User: The target is a head decoration protein, and the binder is an 87-residue minibinder.

Target sequence: MAQNIIAKDHQRLSNWLKEEQMGHRGLFYTRETLPVADIDVKTTGSVLDSTGKLVTKATIADATYILITDLHDYANAQMSHAVVLARGFAKIGSKAVIFGADVDDADKATVFEAFKAKNIFAVDQIEGAFENVTFA

Starting binder: GHHSSGRPLDPALVQELVDRLMDEIPEEDFARVGDPRGMLTAHVEEVLIAILAAGPEGVSEEDLLAVPEPVKRLVREYLRENPDRLR

Folding the sequences together gives this model.
């Protein structure tokens, strides 16, 4: 499979969301909304706890959502709510989703196992950007 | 003074577009969506903000990958027919 890698300042949706069950007429049953004011990160693909905060080692057991809306591109004052992935069917890139810096691989695996219960399946496919890598 | 990007969206426009989307989508399609109006509102706002920043023909599809196609299509068609509505 040939990959198109496009370098950007931040991650894109396609870097981490590999497959998602489409709802009727474009509504996605896999998604919910959270108030933007509750969310403490801006990057799409950030794994969030039930309160909208980036998952850290202390909150691994409460991993709940993955941020879909990339908040870098829109001022917080212009949007009141962001869209998050809440359930499957969905496939996510295990290496592309974002956790707090203190989260190790064993903690990530714990989250991915828990996500299976709601039909979110982590896959080890590399697609898209290495955010800090320049391809010359 | 700075007259800036981040120009406020007209709430009446946003809700008019959401109302049109709600009318096109049968109630049973919302059955598993906890807040359909809220979700459509977020997506409509995302499209309108992108159009304000880049113009209706200048919006990158990569910037709107998260937005359902019916939302993008309805908003673009409405604004094409009502070009002064987003000012």
């Amino acid at each position: 499979m040939a990959q198109n890698i496009i370098a950007k300042d931040h991650q894109r949706l396609s870097n981490w969301l590999k497959e998602e069950q489409m709802g009727h007429r474009g509504l996605f049953y896999t998604r919910e909304t959270l108030p933007v004011a509750d969310i403490d990160v801006k990057t799409t693909g950030s794994v969030l706890d039930s309160t909208g905060k980036l998952v850290t080692k202390a909150t691994i057991a409460d991993a709940t959502y993955i941020l879909i809306t990339d908040l870098h591109d829109y001022a917080n004052a212009q949007m009141s709510h962001a869209v998050v992935l809440a359930r499957g069917f969905a496939k996510i890139g295990s290496k592309a989703v974002i956790f707090g810096a203190d989260v190790d691989d064993a903690d990530k695996a714990t989250v991915f196992e828990a996500f299976k219960a709601k039909n979110i399946f982590a896959v080890d496919q590399i697609e898209g950007a290495f955010e800090n890598v320049t391809f010359a | 003074g700075h007259h800036s990007s981040g120009r406020p969206l007209d709430p009446a426009l946003v809700q008019e577009l959401v109302d049109r989307l709600m009318d096109e989508i049968p109630e049973e399609d919302f059955a598993r969506v906890g807040d359909p109006r809220g979700m459509l509102t977020a997506h409509v706002e995302e499209v309108l903000i992108a159009i304000l920043a880049a113009g209706p023909e200048g919006v990158s599809e990569e910037d709107l990958l998260a937005v359902p196609e019916p939302v993008k299509r309805l908003v673009r068609e409405y604004l094409r027919e009502n070009p002064d509505r987003l000012r």

Where does the binder sit?

Reply: It covers the target's loop from His24 to Tyr29, the strand residues Arg31 and Val83, and another loop bearing Tyr74, Gln78 and Met79. All structures and binding outcomes here are computed predictions, with no experiment behind them.

User: The starting design is the current lead, and its Arg32, in helix 2, rests against target Tyr29. Is binding preserved in the R32H variant?

Reply: No, predicted binding is reduced. The variant has no reliable placement on the target, so its contacts are unknown. Histidine may lack the reach to lie along the tyrosine ring.

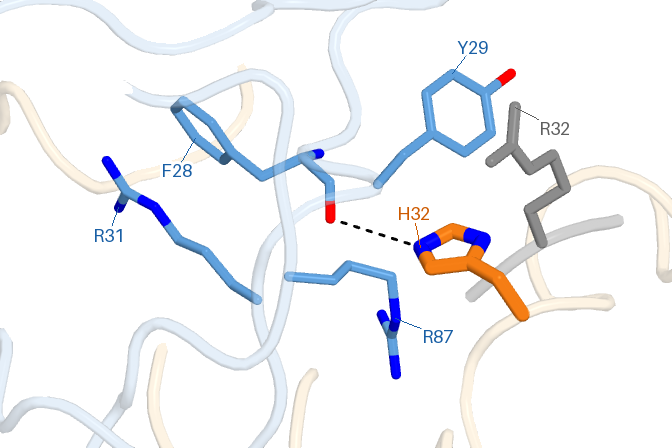
R32H near target Phe28, Tyr29, Arg31 and Arg87, with the old side chain gray, the new one orange and target residues blue. The close-ups each come from a single predicted structure, whose polar contacts are dashed; the discussion ignores those that don't recur across predictions.

User: Binder Glu45, in helix 3, only grazes target Met79 and Ser80. Characterise the outcome of E45L.

Reply: Binding is predicted to be impaired, and the binding mode becomes uncertain. Leucine might seem a natural partner for methionine, and the faint original contacts don't explain the loss.

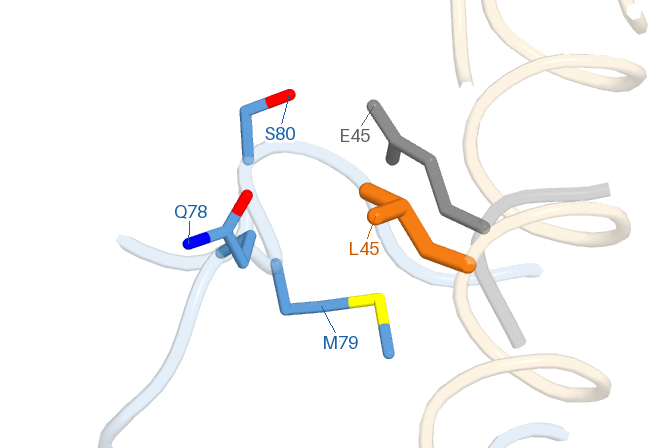
E45L beside target Gln78, Met79 and Ser80.

User: Asp35, in a binder loop, brushes target Thr33. If the binder carried D35H, would binding get stronger?

Reply: No, it is expected to weaken instead, with no dependable pose. Aspartate just before a helix often stabilises its first turn, so the cost could lie within the binder.

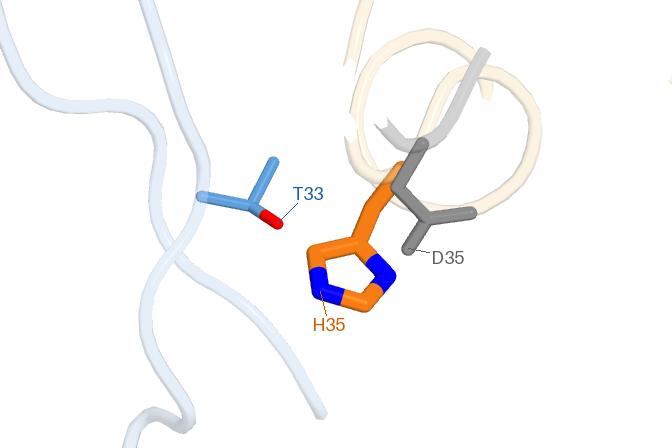
D35H beside target Thr33.

User: Binder His43, in helix 3, sits against target Val83. How would H43N fare relative to the current lead?

Reply: Likely worse, and the modelled complex is too uncertain to read. The smaller, polar asparagine probably cannot cover the valine as the histidine ring does.

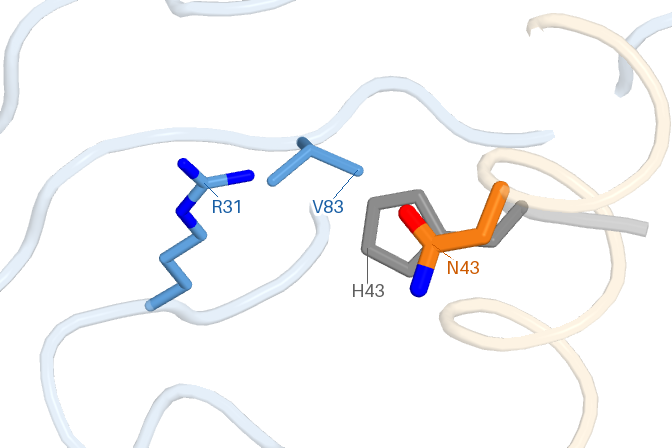
H43N with target Arg31 and Val83.

User: The binder's loop residue Leu65 just reaches target Leu13. Is binding preserved with L65F?

Reply: No, computed binding drops, and the phenylalanine cannot be placed with confidence. Extra hydrophobic bulk apparently doesn't suit this spot, despite the neighbouring leucine.

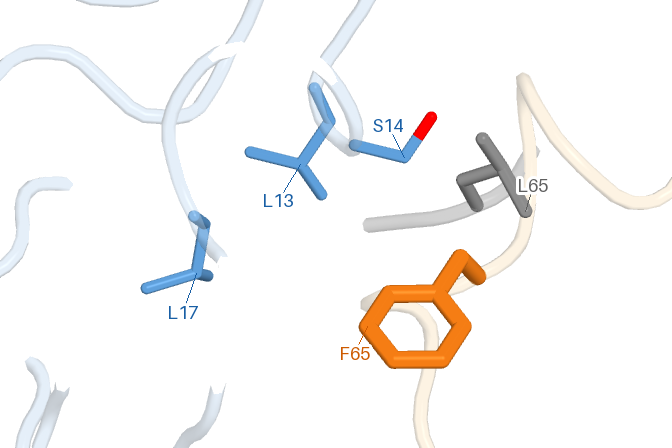
L65F near target Leu13, Ser14 and Leu17.

User: Binder Asp29, in helix 2, lies against target His24. What is the outcome of D29N?

Reply: Impaired binding is predicted, without a trustworthy arrangement of the two chains. Asparagine keeps the size but removes the charge, which may matter near target His24 and Arg25.

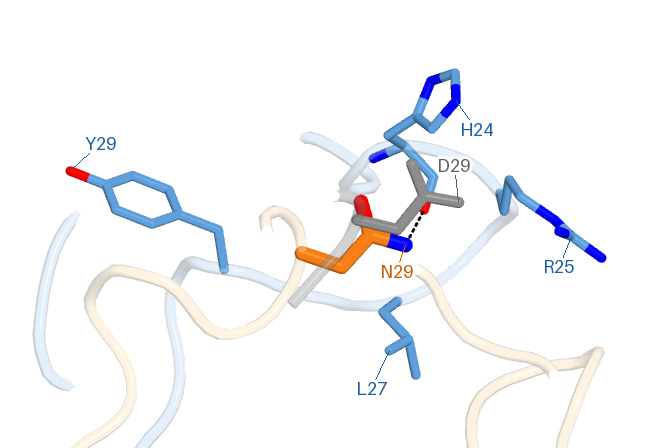
D29N with target His24, Arg25, Leu27 and Tyr29.

User: This step returns to binder Arg32 and its contact with target Tyr29. Would R32M strengthen binding?

Reply: No, predicted binding weakens, and the pose is unresolved. Methionine offers a long, flexible chain, so together with R32H this suggests that arginine's charged, flat tip contributes, perhaps through attraction to the aromatic ring.

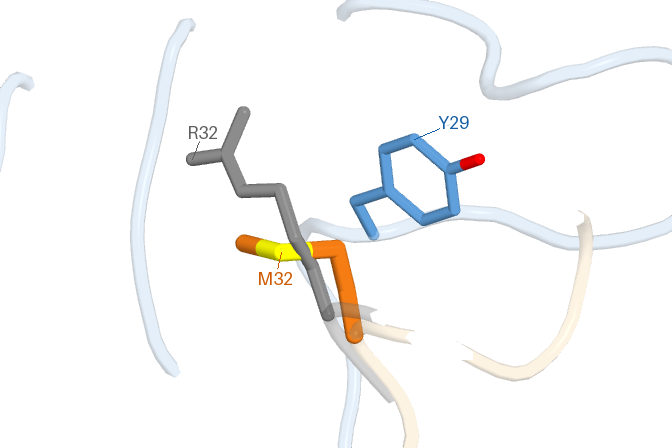
R32M beside target Tyr29.

User: Were the binder to carry H43M, replacing the ring that meets target Val83, how would it compare with the current lead?

Reply: Likely far worse, with no clear binding mode predicted. Neither a small amide nor a flexible hydrophobic chain replaces histidine, which hints that its shape or hydrogen-bonding ability matters.

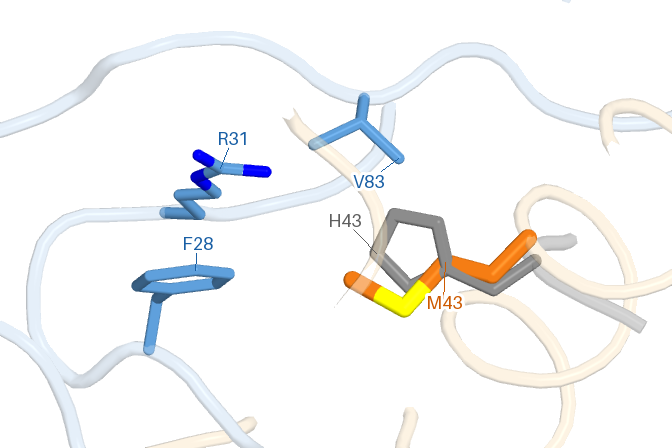
H43M with target Phe28, Arg31 and Val83.

User: Ile25, in a binder loop, nestles against target Arg25 and Leu27. Does I25W preserve binding?

Reply: No, modelled binding is reduced. Tryptophan keeps both contacts and adds a hydrogen bond to the backbone of target His24, so the contacts don't account for the decline. The large ring may be awkward to accommodate. The starting design remains the current lead.

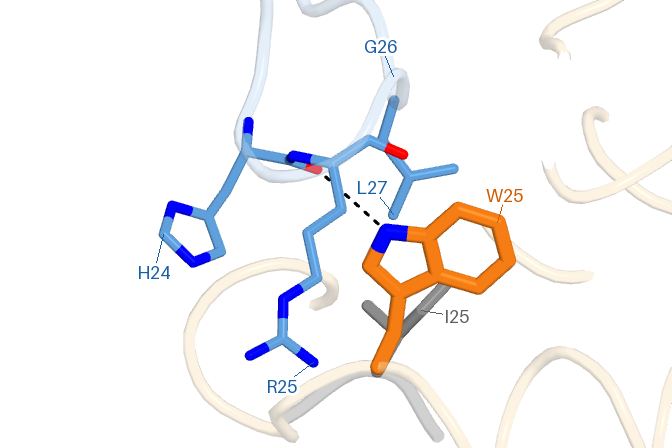
I25W along target His24, Arg25, Gly26 and Leu27.

User: Back at binder Leu65, with its slight touch on target Leu13, characterise the outcome of L65E.

Reply: Predicted binding improves, and this variant becomes the current lead. Glu65 lies against target Leu13 and hydrogen bonds to the backbone of Leu13 and Ser14, as well as the Ser14 side chain. These residues begin a helix, where exposed backbone NH groups plausibly welcome a carboxylate.

The pose also shifts. Binder Gly34 gains a backbone hydrogen bond to target Glu32, while binder Ala42 and Glu45 settle against target His81 and Met79, respectively.

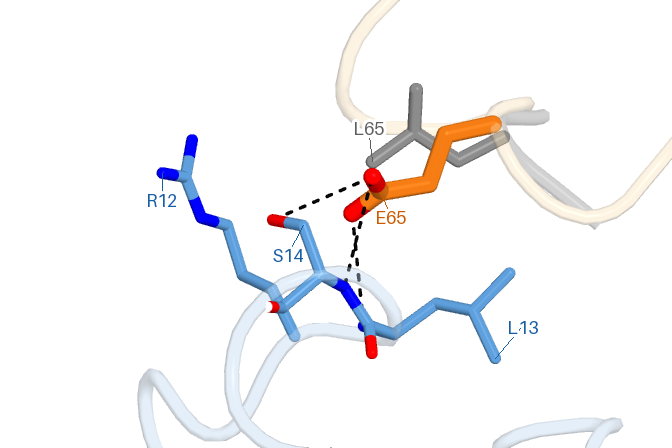
L65E with target Arg12, Leu13 and Ser14.

User: Binder Glu65 now hydrogen bonds to target Leu13 and Ser14. Would E65R make binding stronger?

Reply: No, it is predicted to weaken sharply, leaving no credible pose. Arginine's side chain cannot accept those hydrogen bonds, and its positive charge probably sits badly at the helix start and beside target Arg12. Glu65 stays.

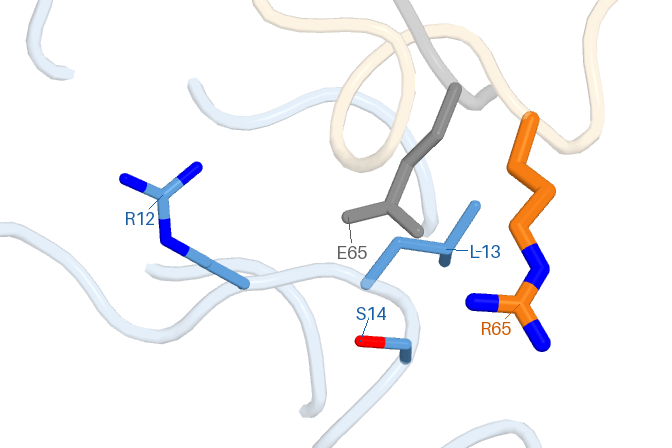
E65R with target Arg12, Leu13 and Ser14.

User: Binder Phe30, in helix 2, presses on target Leu27. How would F30K fare against the current lead?

Reply: It is predicted to fare better, so F30K is carried forward with L65E. Lys30 hardly contacts Leu27, but binder Val33 gains packing against target Leu27 and Tyr29, and binder Asp29 hydrogen bonds to Tyr29. Binder Ala42 loses its contact with target His81. Removing the bulky ring may let its neighbours fit more closely around the target loop.

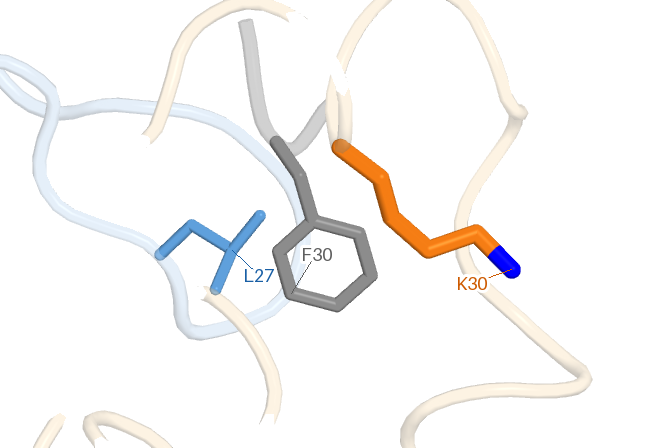
F30K beside target Leu27.

User: That Val33, in a binder loop, touches both Leu27 and Tyr29 of the target. Is binding preserved with V33M?

Reply: No, computed binding falls, so valine stays. Methionine keeps only the Tyr29 contact, and the pose moves. Binder Pro36 and Met39 come away from target Leu27, and binder Leu40 from target Gly26. The longer side chain probably disrupts a snug hydrophobic cluster.

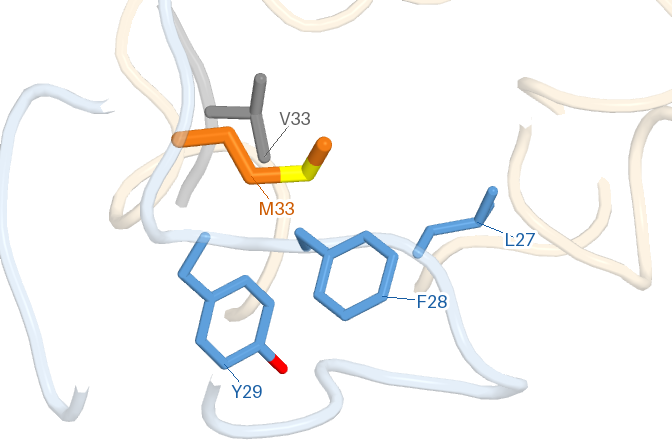
V33M with target Leu27, Phe28 and Tyr29.

User: Binder His43 still leans on target Val83. Characterise the outcome of H43I.

Reply: Predicted binding is severely impaired, and the binder's position is uncertain. A branched hydrophobic residue is no substitute either, which suggests that histidine supplies more than simple nonpolar contact.

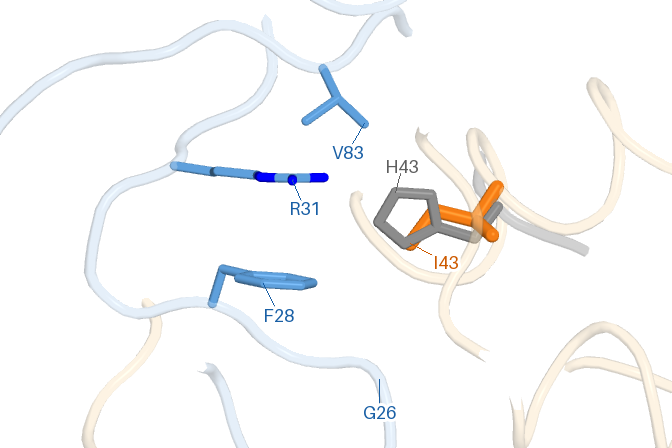
H43I with target Gly26, Phe28, Arg31 and Val83.

User: Binder Gly38, in helix 3, makes a glancing contact with target Thr33. Would binding get stronger with G38A?

Reply: Yes, it is expected to strengthen, and the change joins the current lead. Ala38 fits against target Thr33 and His81. Binder Met39 gains contact with target Glu32, while binder Asp29 loses its packing against target His24. The added methyl probably fills a small gap, and alanine may also steady the helix.

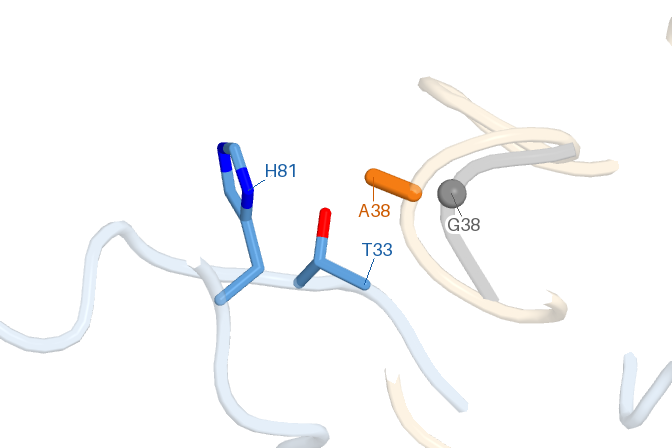
G38A beside target Thr33 and His81.

User: Ala66, in a binder loop, hydrogen bonds through its backbone to target Arg31. How would A66P compare with the current lead?

Reply: Likely on par in predicted binding, so Ala66 stays. Proline keeps the hydrogen bond and adds contact with target Leu13 and Ile68. Why the extra packing brings no clear benefit isn't evident from the contacts.

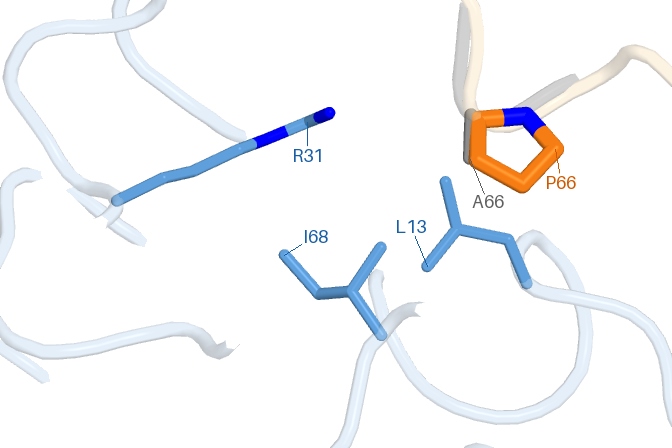
A66P with target Leu13, Arg31 and Ile68.

User: Which design is best overall?

Reply: The one carrying F30K, G38A and L65E. It has a confidently modelled interface and is predicted to bind far better than the start.

Final binder: GHHSSGRPLDPALVQELVDRLMDEIPEEDKARVGDPRAMLTAHVEEVLIAILAAGPEGVSEEDLEAVPEPVKRLVREYLRENPDRLR

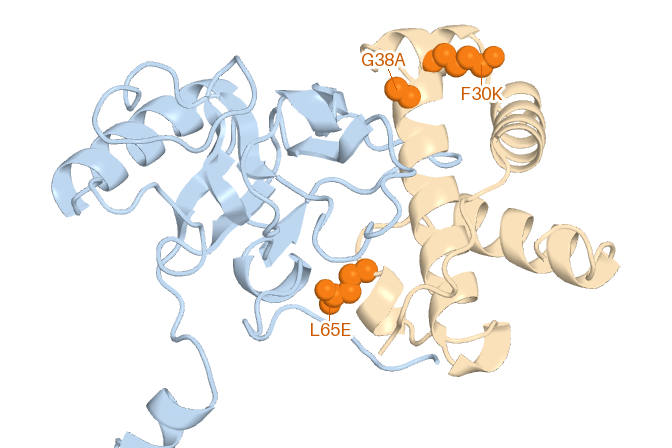
The whole final complex, with the target pale blue, the binder pale orange and the side chains that differ from the start as orange spheres.

User: What does this target want from a binder?

Reply: The predictions favor close hydrophobic packing around target Leu27, supplied by binder Ile25, Val33, Pro36, Met39 and Leu40. Next to that cluster, target Tyr29 is met by binder Asp29 and Arg32, both preferred over the replacements tried. In binder helix 3, they favor alanine at 38 against target Thr33 and His81, and histidine at 43 against target Val83. At binder position 65 they favor glutamate, which can accept hydrogen bonds from target Leu13 and Ser14.

Binder Glu45 and Ile49 cover target Met79, and binder Pro68 and Pro70 lie by target Gly26, though no step tests the isoleucine or these prolines.

On the binder, the predictions argue against extra bulk at 25 and 33, phenylalanine or arginine at 65, and replacing Asp35, Glu45 or especially His43. They also prefer lysine to phenylalanine at 30. An added contact does not always improve predicted binding, so each side chain is best judged by how the whole interface fits around it.